# Reshaping a nanobody's loops against an Lrp family regulator

The surface this nanobody covers is a patchwork of helices and loops, with charged and polar side chains set among hydrophobic ones. It belongs to a DNA-binding transcriptional regulator of the Lrp family, of which the sequence may represent one domain.

Target: MDAKRELVDLLLEDAREDTETMARQLGRSQDEVEEMLDELESNGSIAGYQAVVDWSKVDEDHVTAEVELNLELDRDTTYAQVAQRIAKFDEVTALHLVSGDYDFDVTVEAESMRAVSMFVSEQIAPIPEVTQTVTHFVMKTYKNRGIEFTERDDDDRLSVSP

Starting nanobody: QVQLQESGGGLVQAGGSLRLSCTYSGQRVRNSDLGWFRQAPGKERETVATIDFLFGSTQYADAVKGRFTISRDNAKDTVYLEMNSLKPEDTAVYYCASIRYSASGISEVNWGQGTQVTVSS

Modelled complex:
Amino acid sequence: MDAKRELVDLLLEDAREDTETMARQLGRSQDEVEEMLDELESNGSIAGYQAVVDWSKVDEDHVTAEVELNLELDRDTTYAQVAQRIAKFDEVTALHLVSGDYDFDVTVEAESMRAVSMFVSEQIAPIPEVTQTVTHFVMKTYKNRGIEFTERDDDDRLSVSP
Amino acid sequence: QVQLQESGGGLVQAGGSLRLSCTYSGQRVRNSDLGWFRQAPGKERETVATIDFLFGSTQYADAVKGRFTISRDNAKDTVYLEMNSLKPEDTAVYYCASIRYSASGISEVNWGQGTQVTVSS
Repeated sequence: MDAKRELVDLLLEDAREDTETMARQLGRSQDEVEEMLDELESNGSIAGYQAVVDWSKVDEDHVTAEVELNLELDRDTTYAQVAQRIAKFDEVTALHLVSGDYDFDVTVEAESMRAVSMFVSEQIAPIPEVTQTVTHFVMKTYKNRGIEFTERDDDDRLSVSP
Repeated sequence: QVQLQESGGGLVQAGGSLRLSCTYSGQRVRNSDLGWFRQAPGKERETVATIDFLFGSTQYADAVKGRFTISRDNAKDTVYLEMNSLKPEDTAVYYCASIRYSASGISEVNWGQGTQVTVSS
């Protein structure tokens, strides 16, 4: 297994781990790990770092939706060009060209179901190449990006605090 | 905290050339569209050129088409403006900026500090 691949695997488990600790886990010098990280970041193999957030614990109004798009392209339009227009929006947090019965899988996040519905109807559906949209509101997330979301105990399970 | 910093401005004779550079940092800026803007004394800041984050598509103000070229080097976190055939009208403070969008239009613009370009006749 390539040393850079092993480093990526460690970061997928914990991206906040310091390079000294990762060097010990990889059996390499800290300088080698830092050099590999610099290379992976500069060439775009590591595109960025983000928190994986359980929004039910942070802001219950936050809404996630999975939107299916069907497209019909003409001679002058590609999937990539349509993707570029959709990906510009901050509300779009993931965008994939997929196999199967529809073309794009779009993750949309906003402050309410109304905001998601307005975004889709006003910014996505009017795109000429978009022939159909189907919105699936996420009711509950159990796991995201390999991180399982733990359930909170109910208030009646809290002990009396000191 | 400076997320964008311009360099390369200066004094140049009409017909001359300059290359502006803007280094940027931070994931939010890195994952944004970038642009060059300019502001002449007594005038509003105007768009000069923009470059799309995802595919590198460029747009230019009519006044600079064919003379200016925007480019982006993702490996160096740097965006450039090559300015050729400079005119006294190009005299301005030039700003690098990152641009993000939402459903209601441009949602965020992060500005650099600016660099002076002066074109003498």

Structures and outcomes alike come from computation, with no assay behind them. Numbering runs sequentially along each chain, not by an antibody scheme. Every swap is in the nanobody, and each mutant is compared with the parent sequence, the best design so far.

## Asp33 to Phe, Leu54 to Tyr, Ser102 to Thr

These swaps span all three CDRs. The starting nanobody has no reliable placement on the target, so the old residues have no known partners. The mutant is predicted to bind worse. It too finds no convincing pose, leaving no contacts to explain the drop.

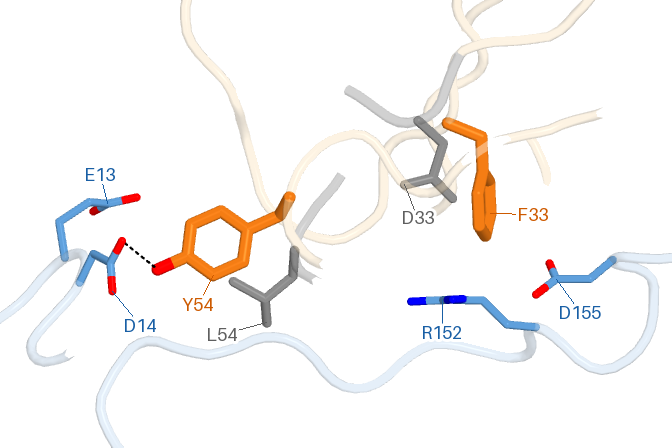
Leu54 to Tyr and Asp33 to Phe near target Glu13, Asp14, Arg152 and Asp155, with the old binder laid onto the new pose (old side chains gray, new orange, target blue). Here and below, any dashes link polar atoms that lie close in one sampled model; the text follows the consensus of the predictions, so the two can differ.

## Asn31 to Pro, Ser57 to Tyr, Ala103 to Ile

Again each CDR takes a swap, at a residue without established contacts. The predicted consequence for complex formation is a loss. The pose remains uncertain, and no single swap can be blamed.

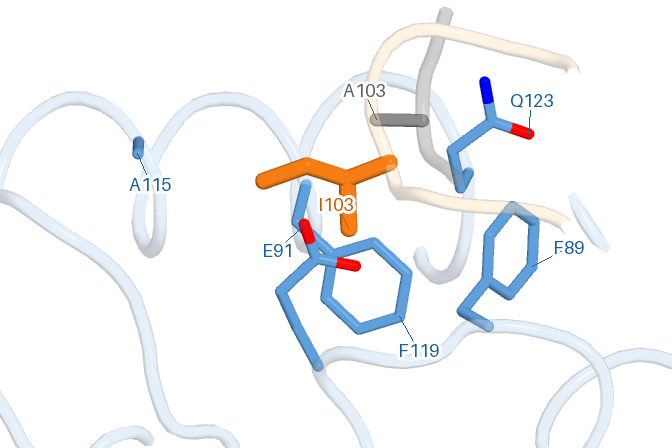
Ala103 to Ile with target Phe89, Glu91, Ala115, Phe119 and Gln123.

## Ala103 to Met, Ser104 to Tyr

Two small CDR3 residues, neither with a defined partner, become larger. In silico, this should raise affinity greatly, and the mutant becomes the parent sequence.

A credible pose appears. Met103 lies against target Glu91, Met118 and Phe119 and makes a backbone hydrogen bond to Glu91, while Tyr104 hydrogen-bonds to target Glu111. A flexible hydrophobic chain beside a polar ring plausibly anchors the loop, though the swaps share the credit.

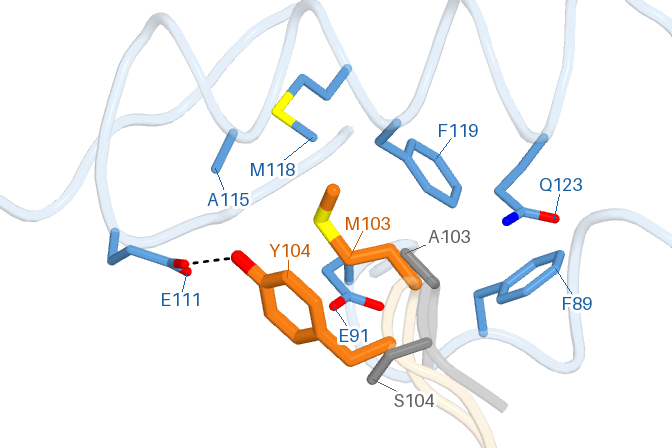
Ala103 to Met and Ser104 to Tyr with target Glu91, Glu111, Met118 and Phe119.

## Phe55 to Ala, Ile106 to Pro, Val109 to Ile

Phe55, in CDR2, rests on target Ala80 and Gln84; the two CDR3 residues make no lasting contact. This mutant is expected to bind less tightly than the parent sequence.

Ala55 keeps only Gln84. The nanobody's Leu54 settles onto that glutamine, while its Asp52 and Ser57 lose hold of it. Pro106 and Ile109 stay off the target, so the cost could lie in CDR2 contacts or CDR3 shape.

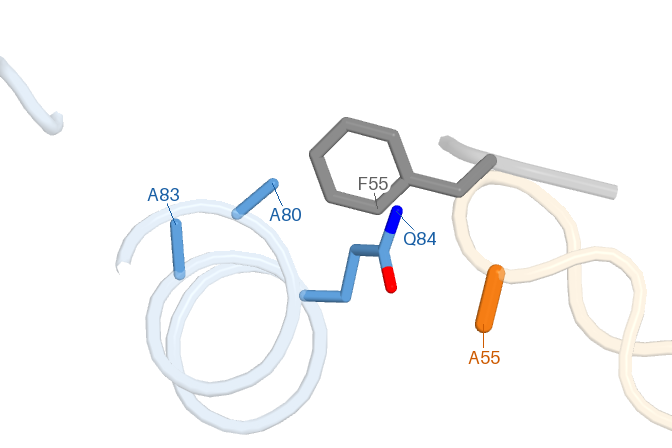
Phe55 to Ala with target Ala80, Ala83 and Gln84.

## Phe55 to Ala, Glu108 to Lys, Val109 to Ile

The Phe55 ring again leaves target Ala80 and Gln84, this time alongside a charge reversal at Glu108, which, like Val109, has no steady partner. No real effect on affinity is expected, and the parent sequence stays.

Ala55 only grazes Gln84, Leu54 moves onto it, and Ser57 loses its hydrogen bond. Lys108 and Ile109 gain no partners. Comparison with the previous mutant suggests that Pro106 hurts, Lys108 helps, or both.

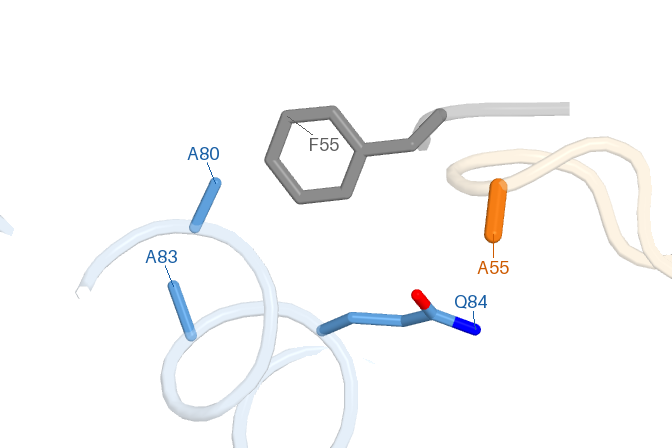
Phe55 to Ala with target Ala80, Ala83 and Gln84.

## Tyr101 to Phe, Ile106 to Pro

Tyr101, in CDR3, leans on target Lys88 and pairs backbone to backbone with Asp90; Ile106 has no steady contact. The mutant is predicted to bind more weakly.

Phe101 preserves these interactions and Pro106 adds none, so contacts do not explain the loss. Proline restricts the backbone and may distort the loop.

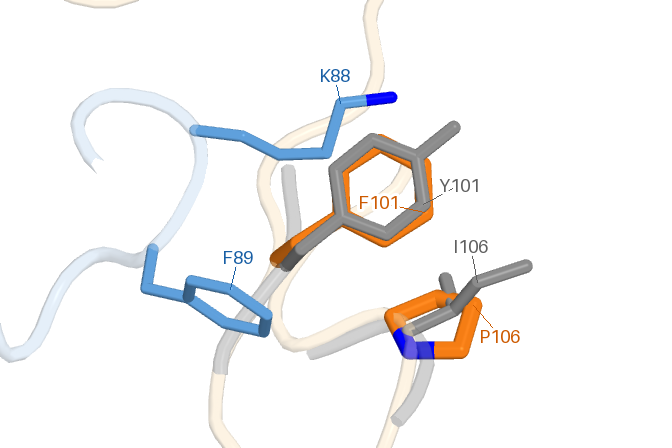
Tyr101 to Phe and Ile106 to Pro with target Lys88 and Phe89.

## Gln27 to Ser, Phe55 to Leu

Gln27, in CDR1, lies along target Gly48 and Tyr49, hydrogen-bonding to the Tyr49 backbone. Phe55 covers target Ala80 and Gln84. For complex formation, the prediction is a loss.

Ser27 merely brushes that loop, without the hydrogen bond. Leu55 meets Ala80, Gln81 and Gln84, and Leu54 gains Ala83 and Gln84, though Ser57 lets go of Gln84. Serine's short reach is a likely cause, but it is not isolated.

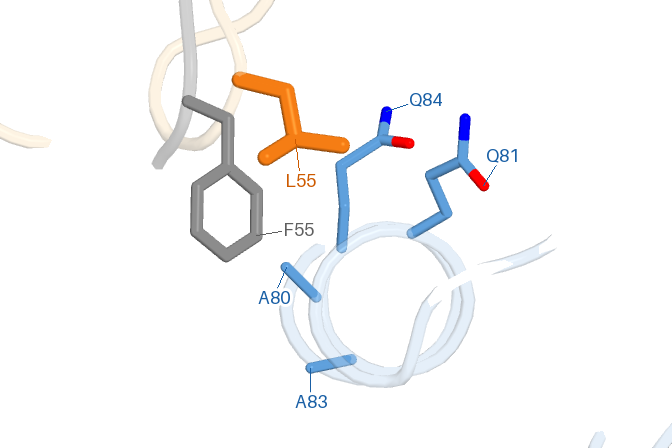
Phe55 to Leu with target Ala80, Gln81, Ala83 and Gln84.

## Asp52 to Met, Leu54 to Pro, Tyr104 to Met

Asp52 sits against target Gln84, Leu54 skims Ala83, Gln84 and Ala87, and Tyr104 hydrogen-bonds to Glu111. Computationally, these swaps should lower affinity sharply.

No reliable pose survives. Removing a carboxylate near target Lys88, constraining CDR2 with proline and deleting the tyrosine hydroxyl could each contribute.

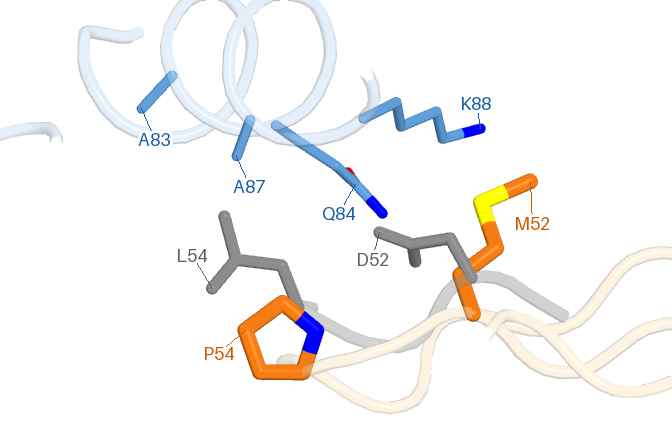
Asp52 to Met and Leu54 to Pro with target Ala83, Gln84, Ala87 and Lys88.

## Tyr101 to Phe

Here the only change is to remove the hydroxyl from the residue that touches target Lys88 and Asp90. Taken alone, this swap leaves predicted binding about as tight as before, and it is not kept.

The ring packing and backbone hydrogen bond persist, so the hydroxyl looks dispensable. That points to Pro106 as the liability in the earlier pairing.

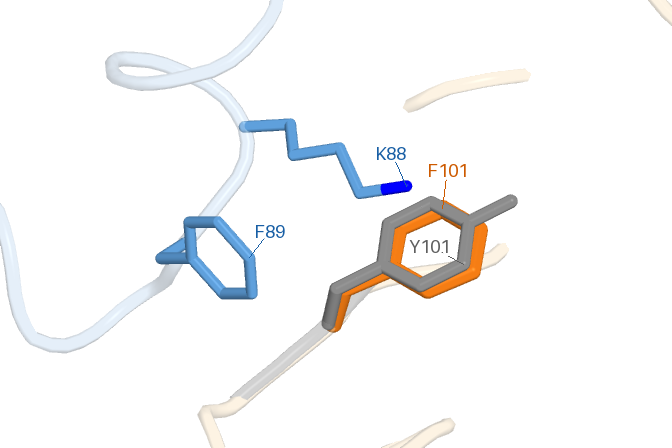
Tyr101 to Phe with target Lys88 and Phe89.

## Ser32 to Gly, Tyr101 to Phe, Glu108 to Lys

Of these residues, only Tyr101 steadily engages the target, at Lys88 and Asp90. The expected effect on affinity is beneficial, and all three swaps enter the parent sequence.

Phe101 keeps the backbone bond but eases off Lys88; Gly32 and Lys108 have no steady partners. Leu54 gains target Gln84, Phe55 gains Gln81, and Ser57 loses its bond to Gln84. Since Phe101 alone is neutral, the others may help indirectly, glycine by freeing CDR1 or lysine by complementing an acidic target.

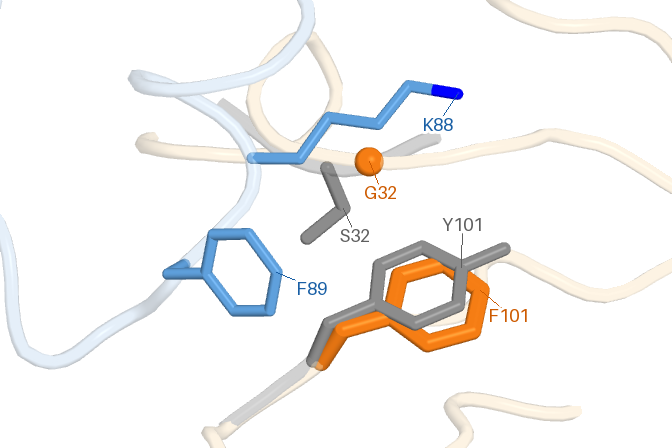
Tyr101 to Phe and Ser32 to Gly with target Lys88 and Phe89.

## Phe55 to Ala

Phe55, now spread over target Ala80, Gln81 and Gln84, is trimmed on its own. The mutant is predicted to bind better, and it becomes the parent sequence.

Ala55 scarcely reaches Gln84, and Asp52 loses a hydrogen bond to it, so the contacts do not account for the gain. Perhaps a small side chain lets neighboring residues seat better. Earlier combinations containing this swap brought no gain, so context may matter.

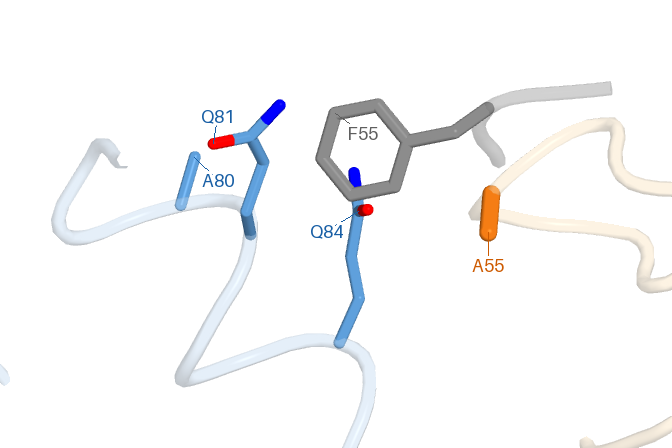
Phe55 to Ala with target Ala80, Gln81 and Gln84.

## Arg100 to Tyr, Phe101 to Thr, Met103 to Leu

In the parent sequence, Arg100 forms a salt bridge with target Asp90, Phe101 touches Lys88 and the Asp90 backbone, and Met103 lies on Glu91, Met118 and Phe119. The predicted consequence is a large loss.

The model no longer places the nanobody reliably. Losing a charge, a ring and an unbranched chain together probably undoes the CDR3 anchor, though their shares cannot be separated.

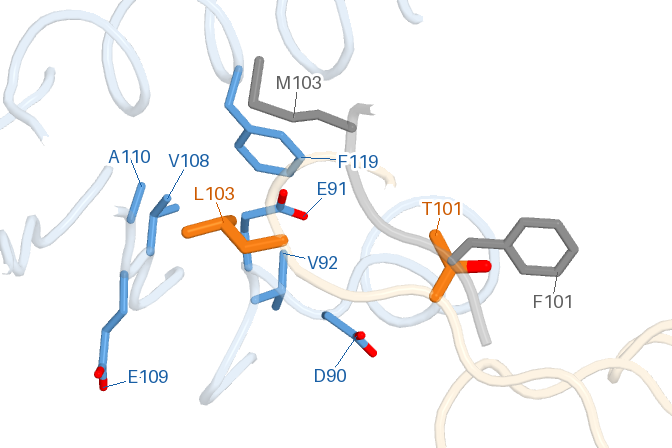
Met103 to Leu and Phe101 to Thr near target Asp90, Glu91 and Phe119, with the mutant laid onto the parent's pose.

## Arg28 to Asn, Asp52 to Glu

Arg28 lightly touches target Gln50, and Asp52 forms a salt bridge with Lys88. In silico, affinity should fall steeply.

Asn28 has no steady contact, but Glu52 keeps the bridge, so the contacts hardly explain so large a drop. The longer acid may strain CDR2, or the lost positive charge may matter.

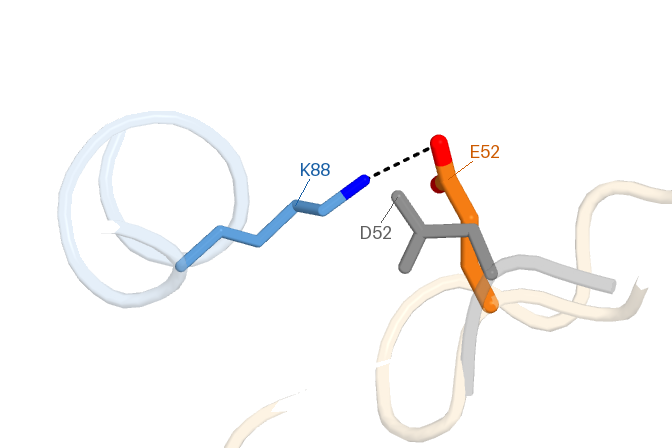
Asp52 to Glu with target Lys88.

## Met103 to Tyr

An aromatic ring replaces the methionine lying on target Glu91, Met118 and Phe119. Taken alone, this swap is expected to make binding far weaker.

Tyr103 retains the backbone bond to Glu91 but no longer packs against it. It still meets Met118 and Phe119, reaches Gln123, and hydrogen-bonds to Glu122. Added contacts evidently need not mean a better fit: the rigid ring probably adapts less well than methionine.

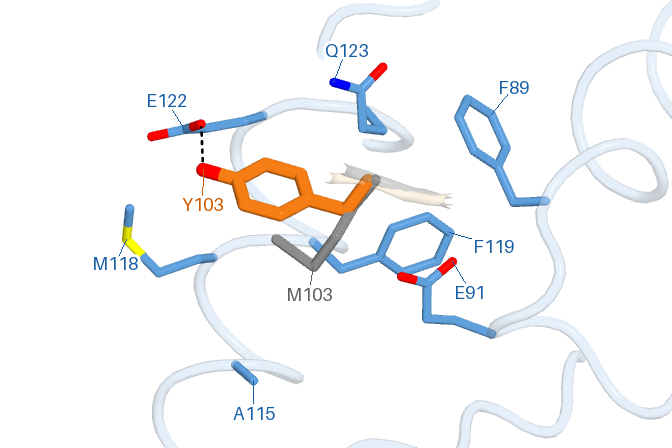
Met103 to Tyr with target Glu91, Met118, Phe119, Glu122 and Gln123.

## Asp52 to Glu, Met103 to Trp

These swaps enlarge the partner of target Lys88 and the residue resting on Glu91, Met118 and Phe119. The expected effect on affinity is strongly detrimental.

Glu52 holds the salt bridge. Trp103 contacts Glu91, Ala115, Val116, Phe119 and Gln123, but loses Met118 and the backbone bond, and Tyr104 loses its bond to Glu111. The bulky ring may displace the loop, although Glu52 could share the blame.

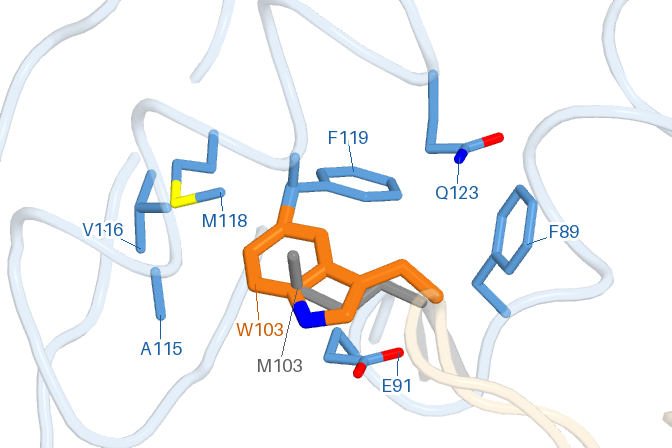
Met103 to Trp with target Glu91, Ala115, Val116, Met118, Phe119 and Gln123.

## Gly32 to Ser, Asp33 to Ser, Leu54 to Phe

Gly32 grazes target Lys88, Asp33 forms a salt bridge with it, and Leu54 rests on Gln84. The mutant is predicted to bind far worse.

It has no dependable pose. Losing the Asp33 charge is a plausible cause, but crowding at positions 32 or 54 could contribute.

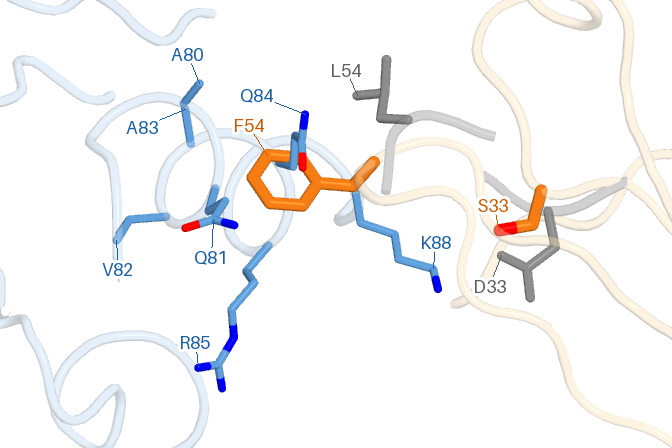
Leu54 to Phe and Asp33 to Ser near target Ala83, Gln84 and Lys88, with the mutant laid onto the parent's pose.

## What this target wants

The best design carries Ser32 to Gly, Phe55 to Ala, Tyr101 to Phe, Ala103 to Met, Ser104 to Tyr and Glu108 to Lys. It is predicted to bind far better than the start, with moderate confidence in the interface.

Final nanobody: QVQLQESGGGLVQAGGSLRLSCTYSGQRVRNGDLGWFRQAPGKERETVATIDFLAGSTQYADAVKGRFTISRDNAKDTVYLEMNSLKPEDTAVYYCASIRFSMYGISKVNWGQGTQVTVSS

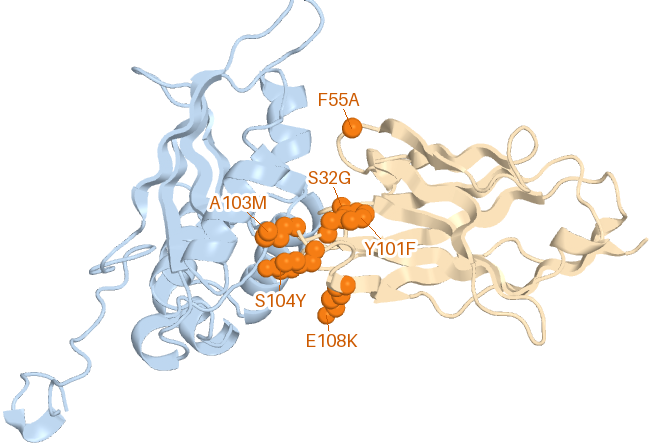
The whole final complex, target pale blue and nanobody pale orange, with side chains that differ from the start as orange spheres.

The predictions favor a CDR3 anchor: flexible, hydrophobic Met103 against target Glu91, Met118 and Phe119, with Tyr104 hydrogen-bonding to Glu111. Target Asp90 takes a salt bridge from Arg100 and hydrogen bonds from Ser107 and the backbone of position 101, where either Phe or Tyr can lie against target Lys88.

That lysine is best met by short acids, the nanobody's Asp33 and Asp52. Gln27 supplies the polar reach to the target's Tyr49 backbone, and Leu54 covers target Gln84, with a small residue preferred at 55 in the final context. Gly32 and Lys108 are favored as part of a combination.

The predictions argue against aromatic bulk at 103, most clearly tyrosine, and against proline at 106. On the weaker evidence of combined swaps, they also discourage lengthening Asp52, shortening Gln27, or removing the charges that face target Lys88 and Asp90.